The target is the cell wall hydrolase/autolysin of Desulfofarcimen acetoxidans.

Target sequence: MRKNVVLDPGHGGQDPGAIGVNGLQEKKVNWDVANIVKEQLAGYDCVVHIMQPSCTNPNSTSSDELRLPVKYANNIKADFYLSVHENAGGGTGFESHVYTHPSELALKYQDAIHNEVAAYMAKFGFRDRGKRRSNFYVLRETNMPAVLLENLFIDSAANAAALQNPEFLHGLGNAIAYGIVLALGLKKI

Starting binder sequence: VLDEEEADIEEMMDTVFANTKLTSSDKKRLRRLYRRFFRAFARNGGGSSKARRAIRRFFRALRRLVKKGKLSKSKARSIMKHIRKFV

Folding the sequences together gives this model.
Amino acid sequence: MRKNVVLDPGHGGQDPGAIGVNGLQEKKVNWDVANIVKEQLAGYDCVVHIMQPSCTNPNSTSSDELRLPVKYANNIKADFYLSVHENAGGGTGFESHVYTHPSELALKYQDAIHNEVAAYMAKFGFRDRGKRRSNFYVLRETNMPAVLLENLFIDSAANAAALQNPEFLHGLGNAIAYGIVLALGLKKI
Amino acid sequence: VLDEEEADIEEMMDTVFANTKLTSSDKKRLRRLYRRFFRAFARNGGGSSKARRAIRRFFRALRRLVKKGKLSKSKARSIMKHIRKFV
């Protein structure tokens, strides 16, 4: 049976997420990263669902962008949920989150994905801020293992420059995708 | 648990509040409002009417400070992004 993977590019519609250097919108970076991940996973034995409510409702609210992807993933009984974000608030570097009381699978999946992304980030000198636990809605309310990524700080000049570089984003999406391959034991087709 | 999450948000807030035109009074009011949200969230869950009402009051206060030129739109959105992930 092929595994179902839901990719949730964070924010969207009326909610741009964080606004970074030169007006860079988090929702656009999150969307681009999620699509690269989907493209890389196309060669593996899984079904990828990108869930962004603004794709069918341009006036989607921040509540819709948060809640509807979770509802979709629970309804289809997805095997894995990945939330894609860019951080803000004056820091630098990469971090990941699972729920405050994660399953063993959520921890295993976080390890695999975090380690691949952190290794990629280290090539550019970007800080690993660690694997974290948080009572975030998408982690709390999903019924399958879920991981949330904060992929650098959109308001950091060095981090934002990387996020605006198409080759960097492609490599980031590849690292995330390979982390998912390792986590779920996906096979090339 | 939530004490750690509140502390993380407080640290982020202190970083964001640096180099702004916010007064001590503005900062105290903002801190009171987001602490009220976290208390409501801890007691009642993120979906509760109390937690949702508290977050709306906090966001309204942020937007007012942006309108007054005391806080940039970018900084306000950073704060809102972090709080929205909980509810």
């Amino acid at each position: 049976m092929r595994k179902n993977v839901v990719l949730d590019p964070g924010h969207g519609g009326q909610d741009p997420g964080a606004i970074g250097v030169n007006g860079l919108q988090e929702k656009k970076v999150n969307w681009d990263v999620a699509n690269i991940v989907k493209e890389q996973l196309a060669g593996y034995d899984c079904v990828v669902h990108i869930m962004q409510p603004s794709c069918t409702n341009p006036n989607s609210t921040s509540s819709d962008e948060l809640r509807l992807p979770v509802k979709y993933a629970n309804n289809i009984k997805a095997d894995f949920y990945l939330s894609v974000h860019e951080n803000a608030g004056g820091g630098t570097g990469f971090e990941s989150h699972v729920y405050t009381h994660p399953s063993e699978l959520a921890l295993k999946y976080q390890d695999a994905i975090h380690n691949e992304v952190a290794a990629y980030m280290a090539k550019f000198g970007f800080r690993d801020r660690g694997k974290r636990r948080s009572n975030f809605y998408v982690l709390r309310e999903t019924n399958m293992p879920a991981v949330l990524l904060e992929n650098l700080f959109i308001d950091s000049a060095a981090n934002a420059a990387a996020l605006q570089n198409p080759e960097f984003l492609h490599g980031l999406g590849n690292a995330i995708a390979y982390g998912i391959v390792l986590a779920l034991g996906l096979k090339k087709i | 648990v939530l004490d750690e999450e509140e502390a993380d948000i407080e640290e982020m807030m202190d970083t964001v509040f640096a180099n702004t035109k916010l007064t001590s009074s503005d900062k105290k009011r903002l801190r009171r409002l987001y602490r009220r949200f976290f208390r409501a969230f801890a007691r009642n869950g993120g979906g509760s009417s109390k937690a949702r009402r508290a977050i709306r009051r906090f966001f309204r206060a942020l937007r007012r400070l942006v309108k007054k030129g005391k806080l940039s739109k970018s900084k306000a959105r950073s704060i809102m992004k972090h709080i929205r992930k909980f509810v």

All structures and outcomes here come from a structure prediction model, not from measurement, and real binding may differ.

The binder's Glu5, in its first helix, packs against the target's Ser134 and hydrogen-bonds to the backbone of Asn135. What is the net effect of E5D on binding? The prediction is a net gain. Asp5 keeps both contacts and adds a hydrogen bond to Ser134, although the binder's Met12 slips off the target's Gly89. The shorter side chain probably places its carboxylate better, and this candidate becomes the current lead.

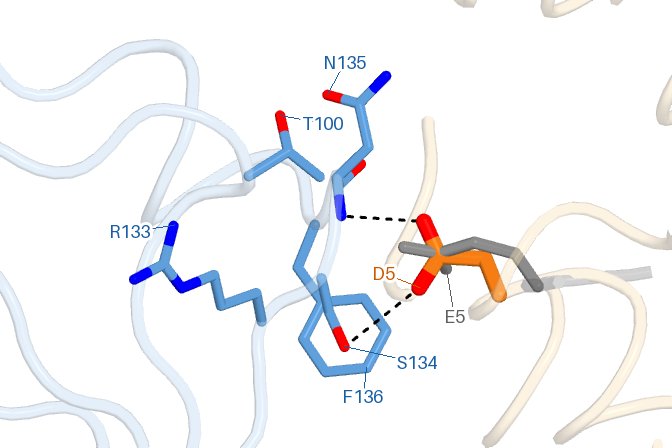
E5D beside the target's Ser134 and Asn135, with the old side chain gray, the new one orange and target residues blue. Only one of the repeated predictions is pictured each time, with dashes for its possible hydrogen bonds; the description keeps to bonds found in a majority of the models.

The binder's Phe86, in the fourth helix, rests on the target's Asn135 and Phe136, while its backbone hydrogen-bonds to Arg140. Is binding tighter, looser or the same with F86V? Far looser, by prediction. The model cannot place the binder with confidence, which suggests that small, branched valine is a poor substitute for the broad ring.

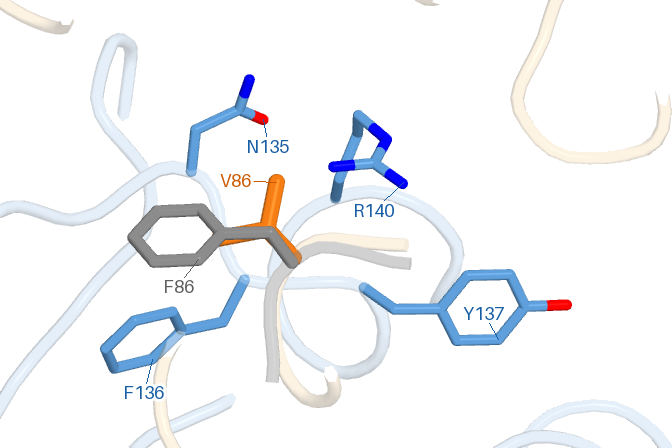
F86V with the target's Asn135, Phe136, Tyr137 and Arg140.

Do D8F, R77M, K85A and F86V together favor or disfavor binding? Besides Phe86, they replace Asp8, which forms a salt bridge with the target's Arg132, and Arg77, which packs on its Ile19. They also replace Lys85, which touches the target's His85 and Phe136, pairs with Glu150 and bonds backbone to backbone with Tyr137. The set is predicted to disfavor binding strongly, again with no reliable placement. Since F86V does that alone, we learn little about the other mutations.

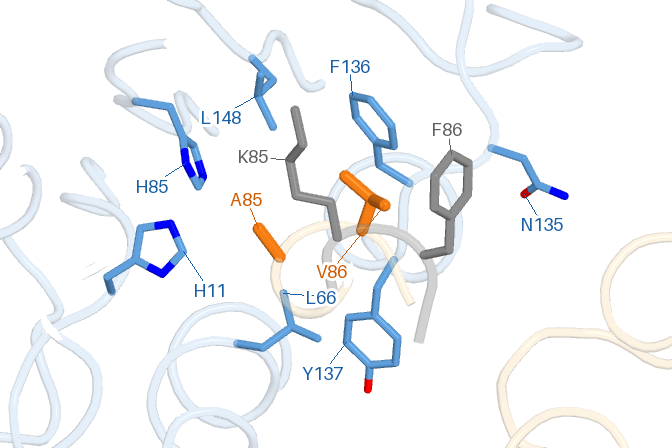
F86V and K85A, laid onto the earlier design's pose, near the target's His85, Asn135 and Phe136.

The binder's Glu4 grazes the target's Arg133, Arg52 lies near the like-charged target Arg67, and Lys85 and Phe86 both rest on the target's Phe136. Is complex formation favored by E4Q, R52Y, K85A and F86I? The model disfavors it. Gln4 has no steady contact and Tyr52 only brushes Arg67. Ala85 gives up the target's His85 and Glu150, Ile86 gives up Asn135, and the binder's Phe41 leaves Asn135 and Arg140. Thinner packing is a plausible cause, though no single mutation can be blamed.

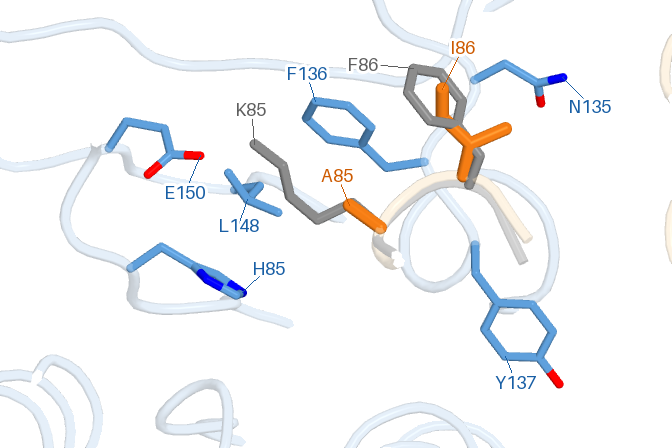
F86I and K85A with the target's His85, Asn135, Phe136 and Glu150.

Does the combination F41M, R77K, K81R and V87I raise affinity? Phe41 packs on the target's Asn135 and Arg140, Arg77 on Ile19, and Val87 bonds through its backbone to Arg67. The binder's Lys81 forms salt bridges with the target's Glu26 and Glu150 and hydrogen bonds with His85 and the Glu86 backbone. No, predicted affinity falls sharply. Ile87 keeps its bond, but Met41 loses Arg140, Lys77 loses Ile19, and Arg81 abandons that polar network for the target's Gly17 and Ala18. Losing the network may matter most, though arginine itself need not be the cause.

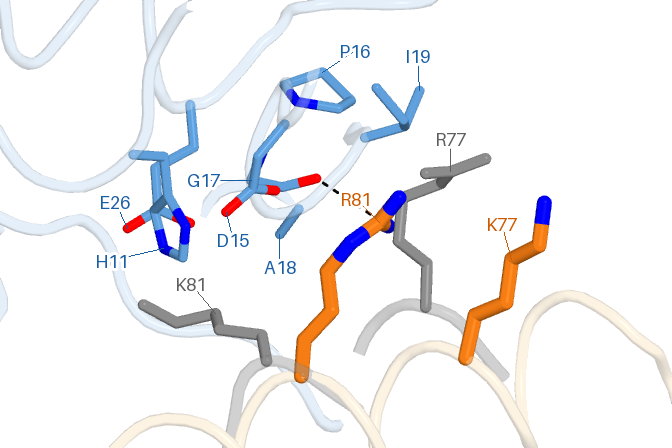
K81R and R77K with the target's Gly17, Ala18, Ile19 and Glu26.

The binder's Arg84 packs against the target's Ser62. What does R84K do to binding overall? It brings a predicted net loss. Lys84 only skims Ser62 and Leu66, and the binder's Lys81 loses contact with the target's His85 and Asn87. The charge is unchanged, so arginine's reach and flat tip may be what counts.

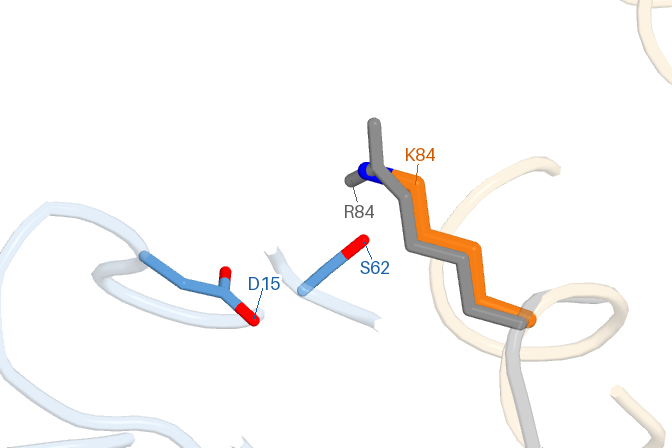
R84K with the target's Asp15 and Ser62.

Tighter, looser or the same with G47Q, R52L, S78T and K85L? The binder's loop residue Gly47 has no steady contact, Arg52 sits near the target's Arg67, Ser78 grazes its Ala88, and Lys85 packs on its His85 and Phe136 while pairing with Glu150. Tighter, the model says. Gln47 reaches the target's Tyr137, Thr78 packs on Ala88, and Leu52 removes a likely repulsion. Leu85 loses the salt bridge but keeps the packing and the backbone bond to Tyr137, suggesting that nonpolar bulk suffices there. The credit belongs to the group, and all four mutations join Asp5 in the current lead.

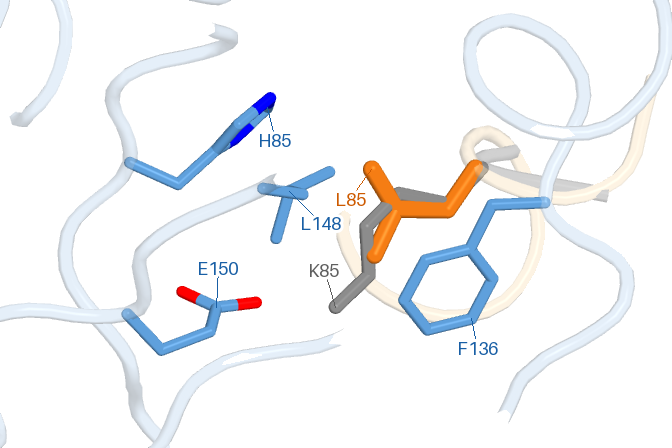
K85L with the target's His85, Phe136, Leu148 and Glu150.

Do V16S, G45T, K81Y and H82F help or hinder binding? Val16 brushes the target's Gly89, Gly45 brushes Asn135 and Arg140, Lys81 holds its polar network, and His82 bonds to the target's Ala88 backbone. They hinder it greatly in the prediction. Ser16 and Phe82 make no steady contact, and Thr45 only grazes Arg140. Tyr81 lies on the target's Asp15, Pro16 and Gly17, while the binder's Arg84 loses Ser62 and a salt bridge to Asp15. Taking the positive charge away from the target's Glu26 and Glu150 is a likely contributor.

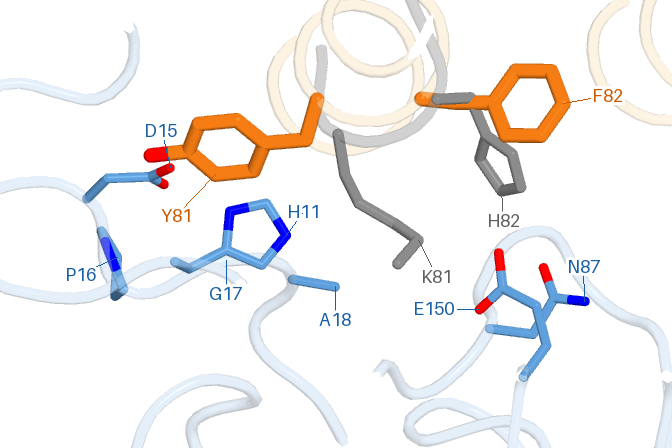
K81Y and H82F with the target's Asp15, Pro16, Gly17 and Glu150.

Is the complex favored or disfavored by L2E, M12I, V16P and R77Q? Leu2 has no steady contact, Met12 and Val16 lightly touch the target's Gly89, and Arg77 packs on its Pro16 and Ile19. It is strongly disfavored in the model. Gln77 keeps that packing, and the other three make no lasting contact. The contacts explain little, but a proline at binder position 16 could distort the first helix.

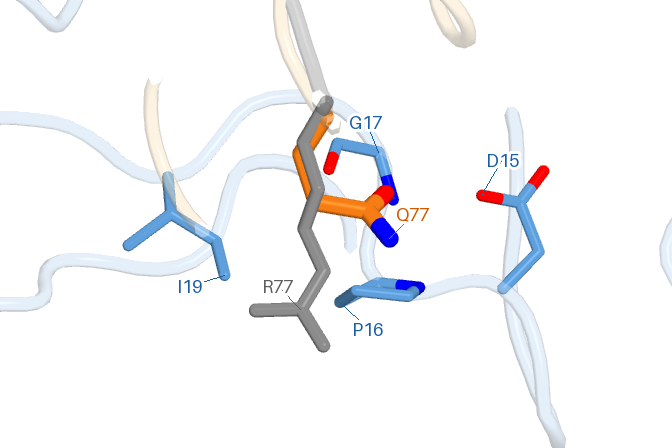
R77Q with the target's Pro16 and Ile19.

The binder's Ser74 hydrogen-bonds to the backbone of the target's Ile19. Is S74A a gain-of-affinity mutation? No, predicted affinity is about unchanged. Ala74 cannot make the bond and only brushes Ile19, so the bond appears dispensable. The current lead keeps serine.

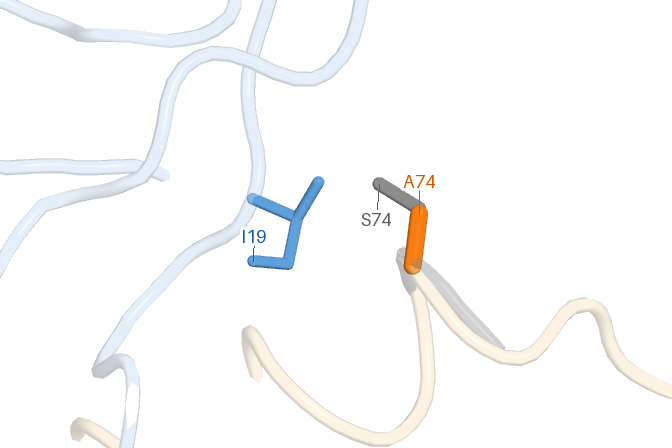
S74A beside the target's Ile19.

Phe86 still covers the target's Asn135 and Phe136. What is the net effect of F86M? A loss in computed binding. Met86 retains only the backbone bond to Arg140, and the binder's Asp5 lets go of Ser134 and Asn135. A flexible hydrophobic chain apparently cannot do the ring's job.

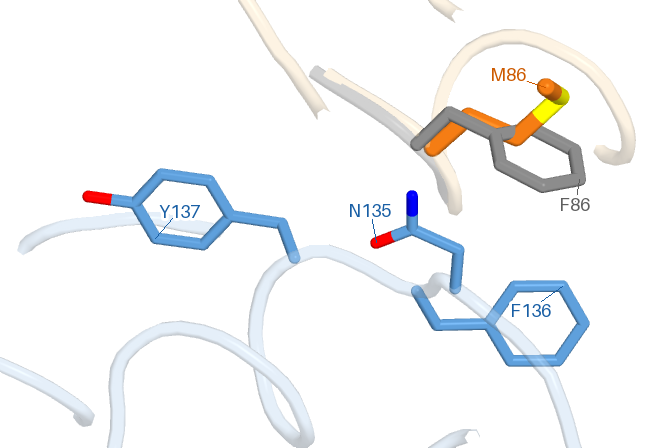
F86M with the target's Asn135, Phe136 and Tyr137.

The binder's Glu4 makes only glancing contact with the target's Arg133. What is the verdict on E4D? Expected binding is about the same. Asp4 has no steady contact, so the original one probably adds little, and the current lead stands.

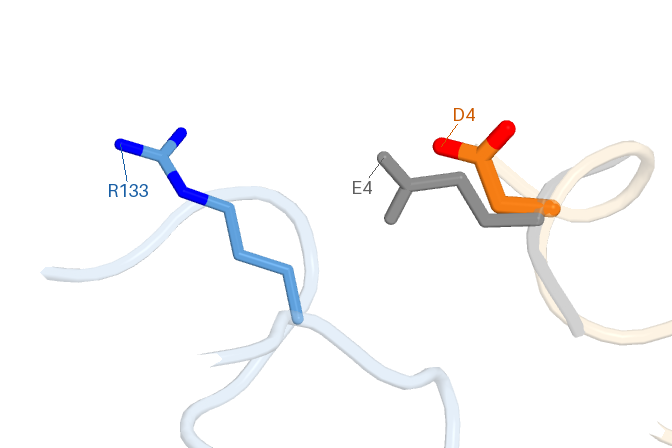
E4D near the target's Arg133.

Does E4P, replacing that same lightly engaged glutamate, favor or disfavor binding? It is predicted to disfavor it. Pro4 makes no steady contact, and the binder's Ser74, Lys81 and Arg84 lose bonds to the target's Ile19, His85 and Asp15, respectively. Since aspartate sheds the local contact harmlessly, proline may act indirectly, through the helix backbone or the lost charge.

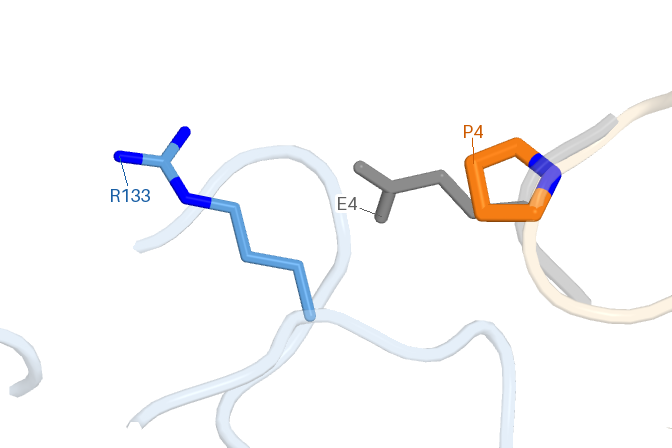
E4P near the target's Arg133.

Do S74E, R77L, K81R and F86Y favor complex formation? They replace Ser74 and Arg77 at the target's Ile19, Lys81 between its glutamates, and Phe86 on its Asn135 and Phe136. Predicted formation is essentially unaffected, so none is carried forward. Glu74 packs on Ile19, while Leu77 and Tyr86 preserve their predecessors' contacts. This time Arg81 keeps both salt bridges and both hydrogen bonds, so arginine can evidently serve in a suitable setting.

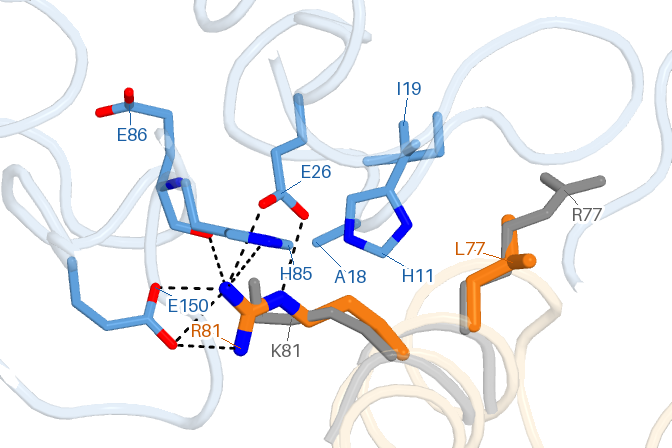
K81R and R77L with the target's Ile19, Glu26, His85 and Glu150.

Arg77 lies against the target's Pro16 and Ile19. Does R77I improve affinity? No, modelled affinity hardly moves. Ile77 keeps only Ile19, and the binder's Ser74 and Lys81 lose their hydrogen bonds to the target's Ile19 and His85. Position 77 seems not to need a charge, and those bonds look individually expendable.

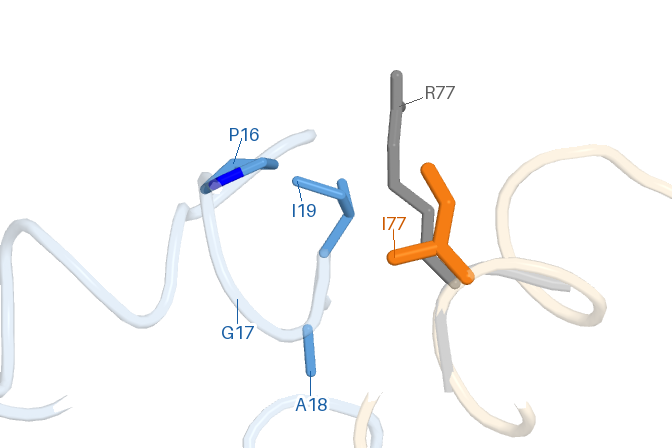
R77I with the target's Pro16 and Ile19.

The best design overall carries E5D, G47Q, R52L, S78T and K85L. It is predicted to bind far better than the start, with a confidently modelled interface.

Final binder sequence: VLDEDEADIEEMMDTVFANTKLTSSDKKRLRRLYRRFFRAFARNGGQSSKALRAIRRFFRALRRLVKKGKLSKSKARTIMKHIRLFV

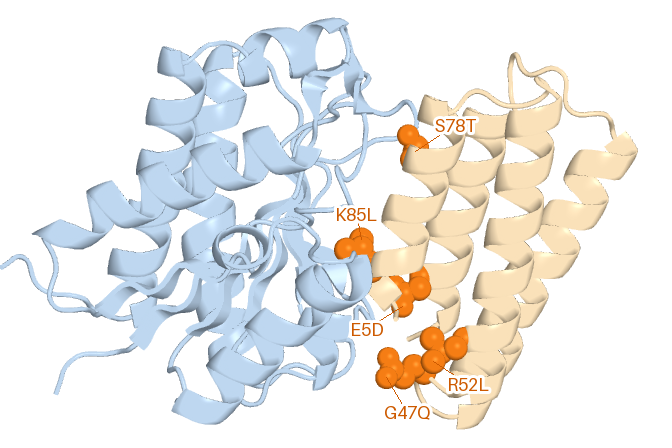
The final complex, with the target pale blue, the binder pale orange and the side chains that differ from the start as orange spheres.

What, then, does this target want? The predictions favor an interface carried mainly by the binder's fourth helix. Position 86 needs an aromatic ring, phenylalanine or probably tyrosine, against the target's Asn135 and Phe136. Position 81 appears to need a positive charge reaching the target's Glu26 and Glu150, and position 84 prefers arginine, near its Asp15 and Ser62. Aspartate suits position 5, opposite the target's Ser134. Gln47, Leu52, Thr78 and Leu85 are favored as a set, while positions 74 and 77 allow some variety.

The predictions argue against valine or methionine at 86, lysine at 84 and proline at 4. Less certainly, because they appear only alongside other mutations, they also argue against isoleucine at 86, tyrosine at 81 and proline at 16.